# Designing a minibinder for a Listeriaceae thioredoxin

Target, thioredoxin from Listeriaceae: MTSIEIKSLEEFQNHMASEELVYVDFWKDNCPNCKMLDLSFQEFNNSAQAEKVKVLKVKLEEMGENFFFEQDIRQTPTLVLYKGGEELTRLNGFIPPNKIEEILEQNA

Starting minibinder: SDPFEEIVRKNPVLEEYFREHPEGMELVREWFYGESFEEVLRKARRRGWSERELRELARMMDILLDALDRELERRARRLRQ

Predicted starting complex, target first:
């Protein structure tokens, strides 16, 4: 799967304008479950489903608290699935690889 | 299984600390599942924890983060092989 670190609002908006299925991983420093989600994506990358989705990494310290507030991100990690810029669903907390795959299958 | 407990089980320092300090385990677990570091410290101070106890708690949090970083790096090396 393609994984991209987002560094600006413009970058984020450009990816949201596409018709693609996009996971957004909202994360921060000093966040154990954020690292667990990274491990989950490493395992998910072995799945045939990984070819169907792009992952945007959006960091609190980079994008800012106001941006996270505007996206209604109240905890980290929060993993949001978008299609064509529309939020389909979101997960937070511990997110295992099979859940990443399951959500993608349900919304593909 | 509980990913927090799996990490603790693999790390003797964390396992020993949490066996002796179950209330510290509760606080670190809250942080692991999304509570802020500052809120955890505030809760510990309200419970009367000393500065020494708070430093030890923060050290356990750092050890946990290091354990996760090592696992991420280990898996990244396997993917390159």
């Amino acid at each position: 799967m393609t994984s991209i670190e987002i560094k600006s609002l413009e970058e984020f908006q450009n990816h949201m304008a596409s018709e693609e299925l996009v996971y957004v991983d909202f994360w921060k420093d000093n966040c154990p479950n954020c690292k667990m989600l990274d491990l989950s994506f490493q395992e998910f990358n072995n799945s045939a489903q990984a070819e169907k989705v792009k992952v945007l990494k959006v960091k609190l310290e980079e994008m800012g608290e106001n941006f996270f507030f505007e996206q209604d991100i109240r905890q980290t990690p929060t993993l949001v699935l978008y299609k064509g810029g529309e939020e389909l669903t979101r997960l937070n907390g511990f997110i295992p690889p099979n859940k990443i795959e399951e959500i993608l299958e349900q919304n593909a | 299984s509980d990913p927090f407990e799996e990490i603790v089980r693999k790390n003797p320092v964390l396992e020993e600390y949490f066996r002796e300090h179950p209330e510290g385990m509760e606080l670190v677990r809250e942080w692991f599942y999304g509570e802020s570091f500052e809120e955890v410290l505030r809760k510990a101070r309200r419970r009367g924890w000393s500065e020494r106890e708070l430093r030890e708690l923060a050290r356990m949090m750092d050890i946990l983060l290091d354990a996760l970083d090592r696992e991420l790096e280990r898996r990244a090396r396997r993917l390159r092989q």

All structures and binding outcomes here are computed from models, not measured.

## Helix 5 of the binder

Q: If L65K were made in the starting binder, our first reference, would predicted binding suffer?

A: Yes, severely. Binder Leu65, in helix 5, rests against the target's Asn30, Pro32 and Lys35, whereas the lysine design finds no reliable binding arrangement. A positive charge probably sits poorly against a proline ring and beside another lysine.

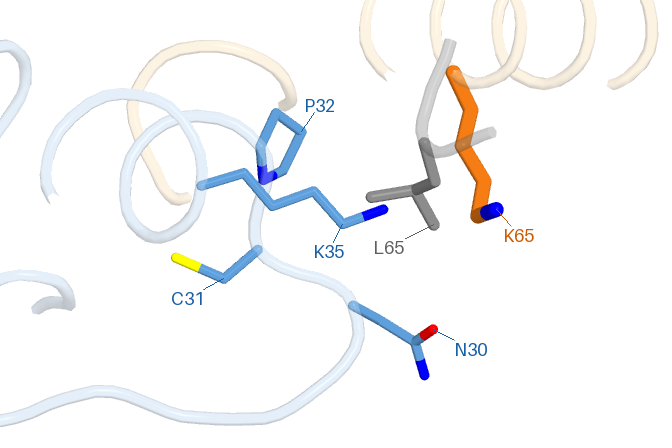
L65K near target Asn30, Pro32 and Lys35, with the old side chain gray, the new one orange and target residues blue. Throughout, dashed lines are the polar contacts of just the one model drawn; the discussion ignores those that don't recur across predictions.

Q: Does R75L impair modelled binding?

A: Yes, it does. Binder Arg75 lies against the target's Leu39 and Gln42, and with leucine the model cannot place the binder confidently. This position may need a long side chain with a polar tip.

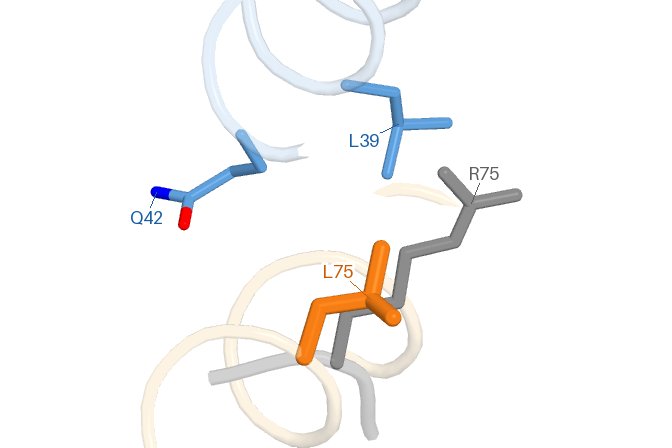
R75L beside target Leu39 and Gln42.

Q: Is L79Q predicted to be a gain-of-affinity change?

A: Yes, predicted affinity improves. Near the end of helix 5, binder Leu79 only grazes the target's Asn46. Glutamine hydrogen-bonds to the backbone of target Gln42, which leucine's side chain cannot do, and this likely explains the gain. The design becomes the reference.

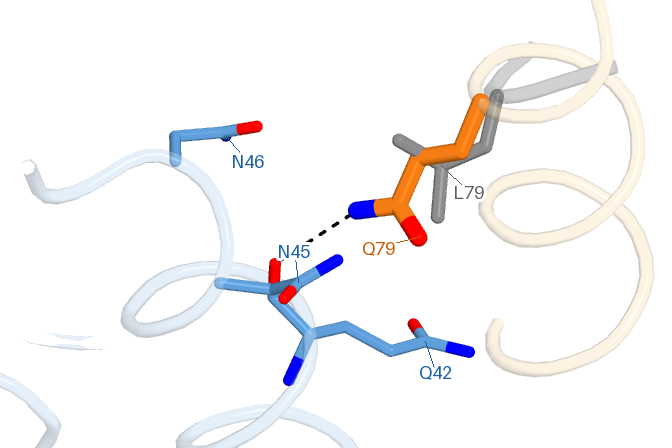
L79Q with target Gln42, Asn45 and Asn46.

Q: Would predicted binding suffer under D69W + E71W + R75W?

A: Yes, greatly. In the reference, binder Asp69 forms a salt bridge with target Lys35, while binder Glu71 and Arg75 flank target Leu39. The tryptophans leave no convincing complex. Lost charge and added bulk are both plausible causes.

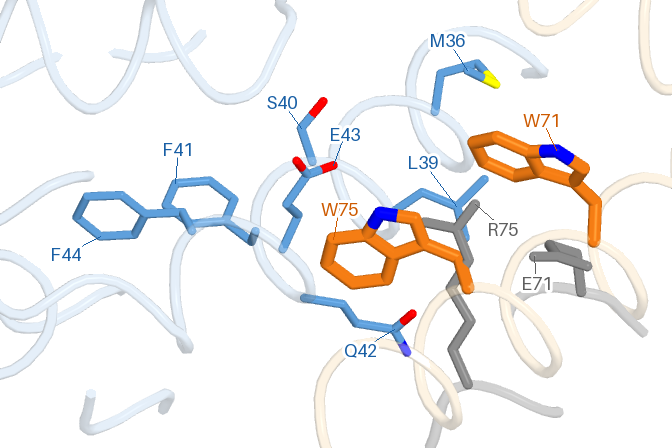
R75W and E71W laid onto the earlier design's pose, near target Met36, Leu39, Gln42 and Glu43.

## Position 33 and the contacts around it

Q: Does I7D + Y33E + E71Q weaken computed binding?

A: Yes, it weakens it. In binder helix 3, Glu33 keeps the backbone hydrogen bond to target Asn33 but loses Tyr33's packing against target Phe94. Binder Gln71 still meets target Leu39, and binder position 7 has no steady contact either way. The missing ring may matter, but so may a new charge in helix 1.

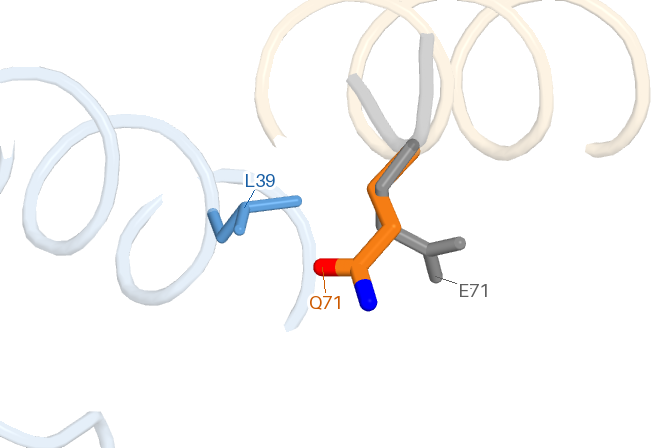
E71Q next to target Leu39.

Q: Is Y33V + L65G + E71D expected to raise affinity?

A: No, expected affinity falls sharply, and no dependable complex emerges. The binder gives up its ring at target Phe94 and its leucine at target Pro32, and shortens the side chain at target Leu39. Glycine also tends to destabilize helices. The individual effects cannot be separated.

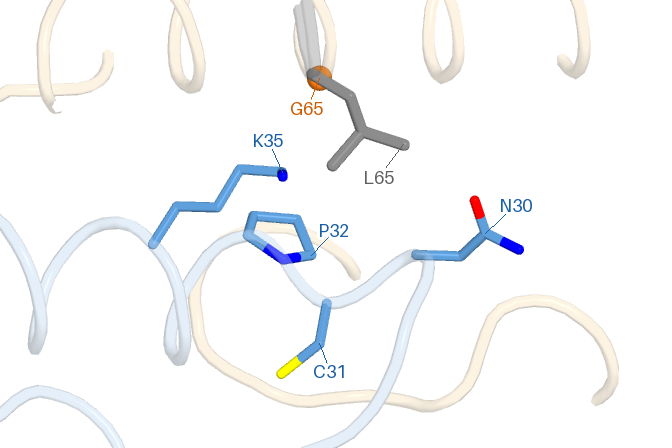
L65G laid onto the earlier design's pose, near target Asn30, Pro32 and Lys35.

Q: If H21N + Y33W + I63A were made, would modelled binding suffer?

A: No, it would improve, making this the new reference. Binder Trp33 keeps tyrosine's contacts with target Asn33 and Phe94, while binder positions 21 and 63 stay off the interface. Elsewhere, binder Leu68 gains target Met36, binder Pro3 leaves target Phe94, and binder Phe32 loses its backbone bond to target Asn33. The binder may seat slightly differently, but no single change can be credited.

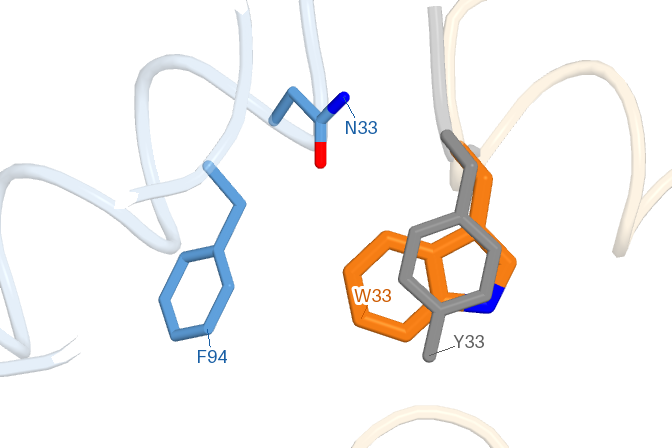
Y33W with target Asn33 and Phe94.

Q: Does F32L + E71L + R75F impair predicted binding?

A: Yes, badly. Binder Leu32 keeps target Pro32 and gains a backbone bond to target Asn33, but loses the phenylalanine's contact with target Met36. Binder Leu71 and Phe75 still reach target Leu39, and Phe75 adds target Gln42. However, the binder's hydrogen bonds to Gln42 disappear, as does its packing on target Phe94. Local hydrophobic contact seems not to offset these wider losses.

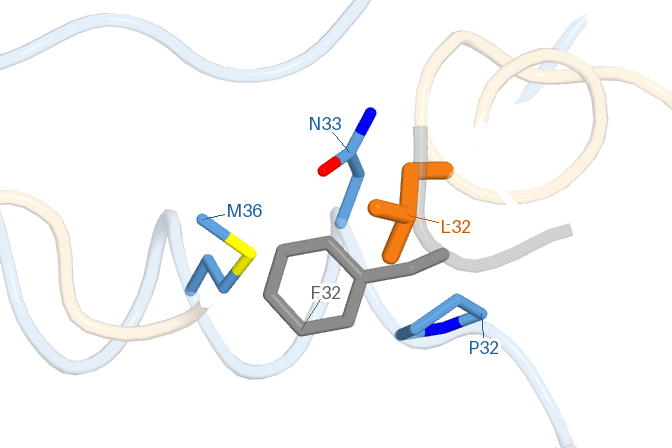
F32L among target Pro32, Asn33 and Met36.

## The target helix from Pro32 to Gln42

Q: Is W33Y + L68I + L72K a predicted gain in affinity?

A: No, predicted affinity is about unchanged, so the reference stands. Binder Ile68 covers target Pro32, Lys35 and Met36 as leucine did. Binder Lys72 loses target Lys35 but forms a salt bridge with target Asp38, while binder Tyr33 only brushes target Asn33 and Phe94. Gains and losses may cancel.

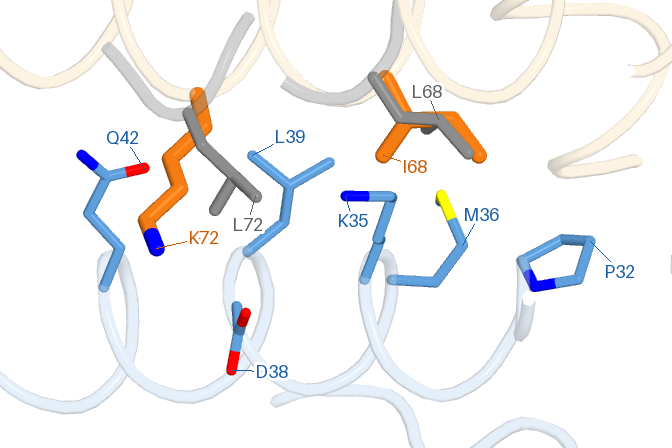
L72K and L68I along target Pro32, Lys35, Met36, Asp38 and Leu39.

Q: With R29E + W31F + L68I, would computed binding suffer?

A: No, it would hold roughly steady, and the reference is kept. Binder Phe31, in helix 3, retains tryptophan's contact with target Pro32 and adds target Asn30. Binder Ile68 again matches leucine's contacts, and binder position 29 makes no steady ones. Nearby packing reshuffles without net benefit, suggesting that similar hydrophobic side chains can stand in here.

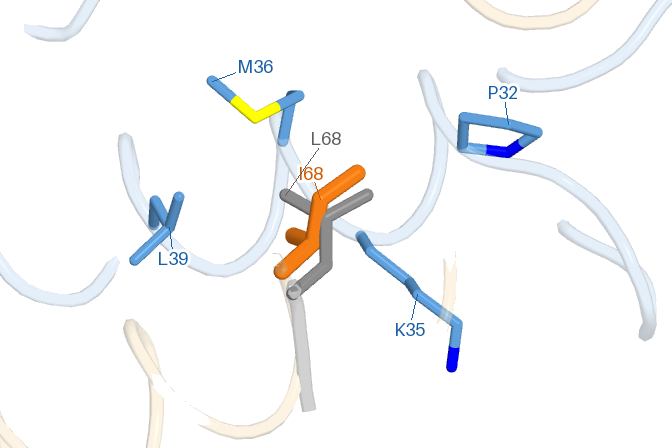
L68I facing target Pro32, Lys35, Met36 and Leu39.

Q: Does L72A impair modelled binding?

A: No, it is left essentially intact, and the reference stays. Binder Leu72 lies across target Lys35, Asp38 and Leu39. Alanine gives up that packing but keeps the backbone hydrogen bond to target Gln42. A well-connected side chain can apparently contribute little.

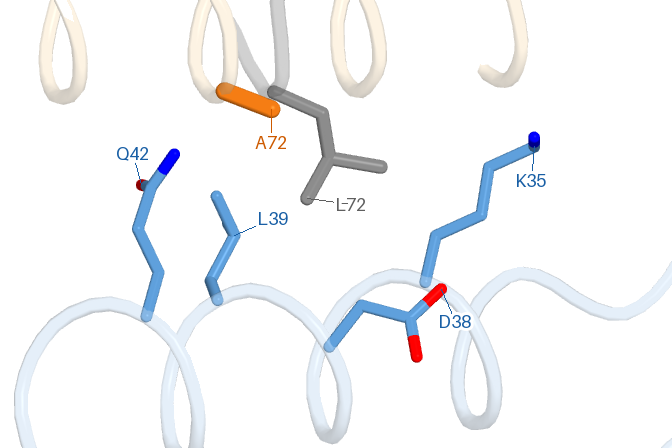
L72A opposite target Lys35, Asp38, Leu39 and Gln42.

## Around target Pro32 and Leu39

Q: Is P12A + W31F + F37Y predicted to increase affinity?

A: Yes, predicted affinity rises, and this becomes the reference. Binder Phe31 meets target Asn30 as well as Pro32, and binder Leu64 moves onto that proline as binder Phe32 leaves it. Binder positions 12 and 37 make no steady target contact. Those same shifts accompanied W31F earlier without a gain, so contacts alone do not explain the result.

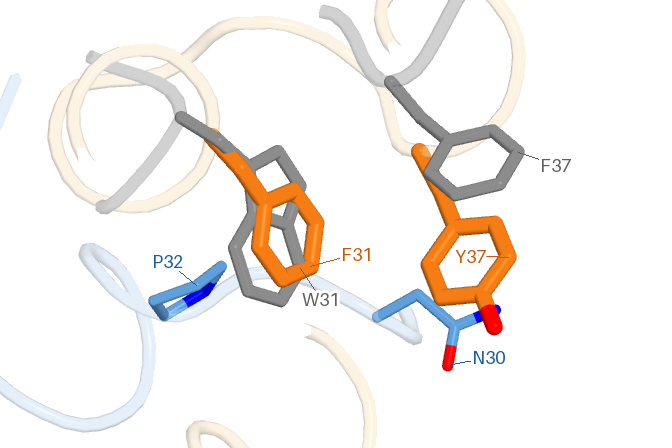
W31F and F37Y, with target Asn30 and Pro32.

Q: If L65P + D69E + R75L were made, would predicted binding suffer?

A: Yes, heavily, with no trustworthy complex. Proline replaces the binder leucine covering target Asn30, Pro32 and Lys35, and probably distorts helix 5. Binder Glu69 keeps the charge that paired with target Lys35 but alters its reach. R75L, opposite target Leu39, was already unfavorable alone.

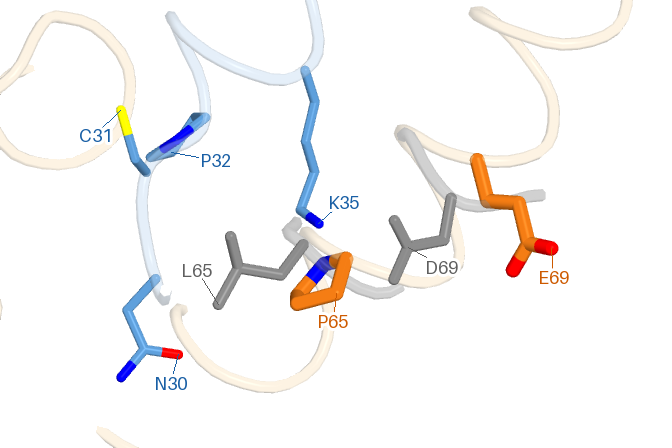
L65P and D69E laid onto the earlier design's pose, near target Asn30, Pro32 and Lys35.

Q: Does F31L + F32L + D69M harm computed binding?

A: Yes, by a wide margin, and the binder's placement becomes uncertain. It loses the rings that meet target Asn30, Pro32 and Met36, along with the charge that pairs with target Lys35. Any of these losses could be responsible.

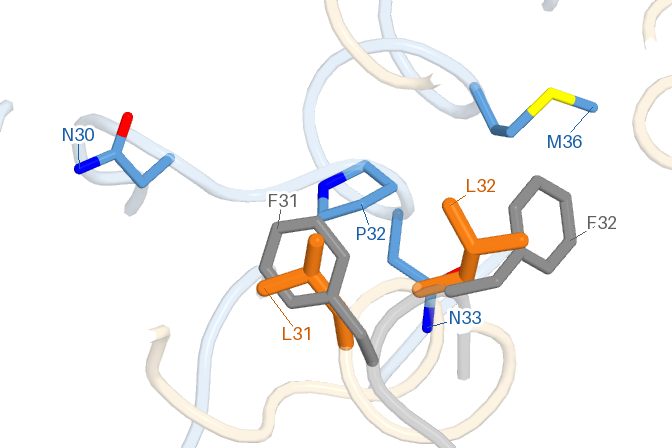
F32L and F31L laid onto the earlier design's pose, near target Asn30, Pro32 and Met36.

Q: Is L64E + E71L + R75E expected to bring a gain in affinity?

A: No, expected affinity stays about level, so the reference remains. Binder Glu64 still touches target Pro32, and binder Leu71 still touches target Leu39. Binder Glu75 shifts from that leucine to target Gln42, which binder Gln79 now also lies against. Position 75 thus seems to need polarity more than a positive charge.

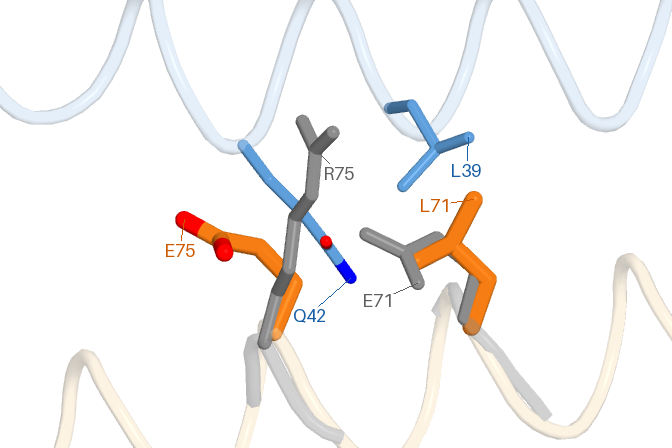
R75E and E71L by target Leu39 and Gln42.

Q: Would F31V make modelled binding suffer?

A: Yes, drastically. Binder Phe31 spans target Asn30 and Pro32, and valine yields no credible complex. Aromatic rings pack well against proline, whereas valine is probably too short and is less suited to a helix.

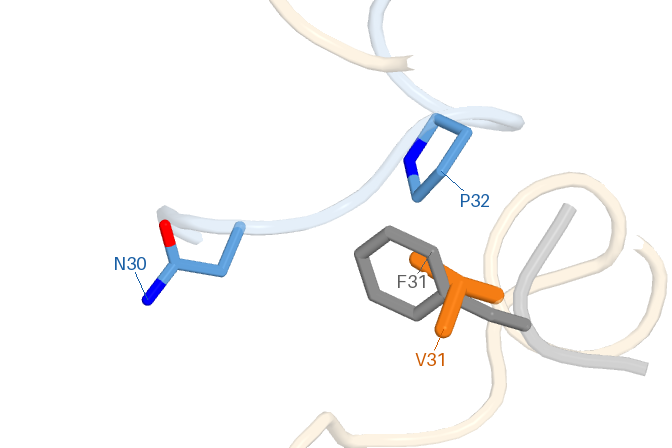
F31V laid onto the earlier design's pose, near target Asn30 and Pro32.

## The whole interface

The best design carries P12A + H21N + W31F + Y33W + F37Y + I63A + L79Q. It is predicted to bind far better than the start, with a confidently modelled interface.

Final minibinder: SDPFEEIVRKNAVLEEYFRENPEGMELVREFFWGESYEEVLRKARRRGWSERELRELARMMDALLDALDRELERRARRQRQ

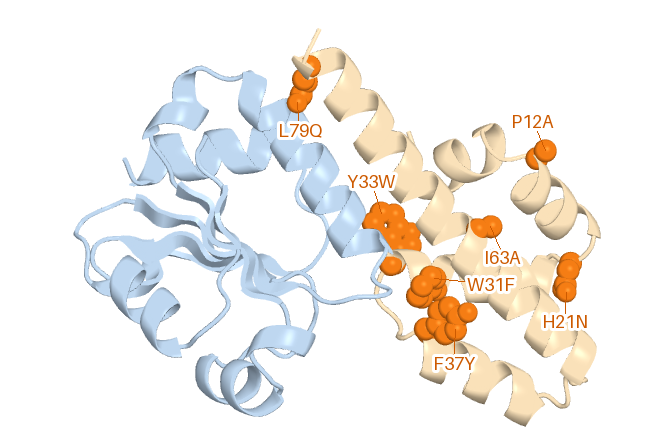
The final complex, with the target pale blue, the binder pale orange and side chains that differ from the start as orange spheres.

The predictions favor hydrophobic cover over the target's Asn30, Pro32, Lys35 and Met36. On the binder, that means an aromatic ring at 31, leucine at 65, leucine or isoleucine at 68, and probably phenylalanine at 32. Binder Asp69 pairs with target Lys35 and seems worth keeping, though it was never changed alone. Binder Trp33 bonds to target Asn33 through its backbone, but has no steady contact with target Phe94 in the final model.

Toward target Gln42, the predictions favor polar binder residues: arginine or perhaps glutamate at 75, and glutamine at 79. Binder positions 64, 71 and 72 appear more forgiving. The models argue against valine at 31, lysine at 65 and leucine at 75. From combined changes only, they also warn against glycine or proline at 65, leucine at 32, and crowding helix 5 with aromatic rings.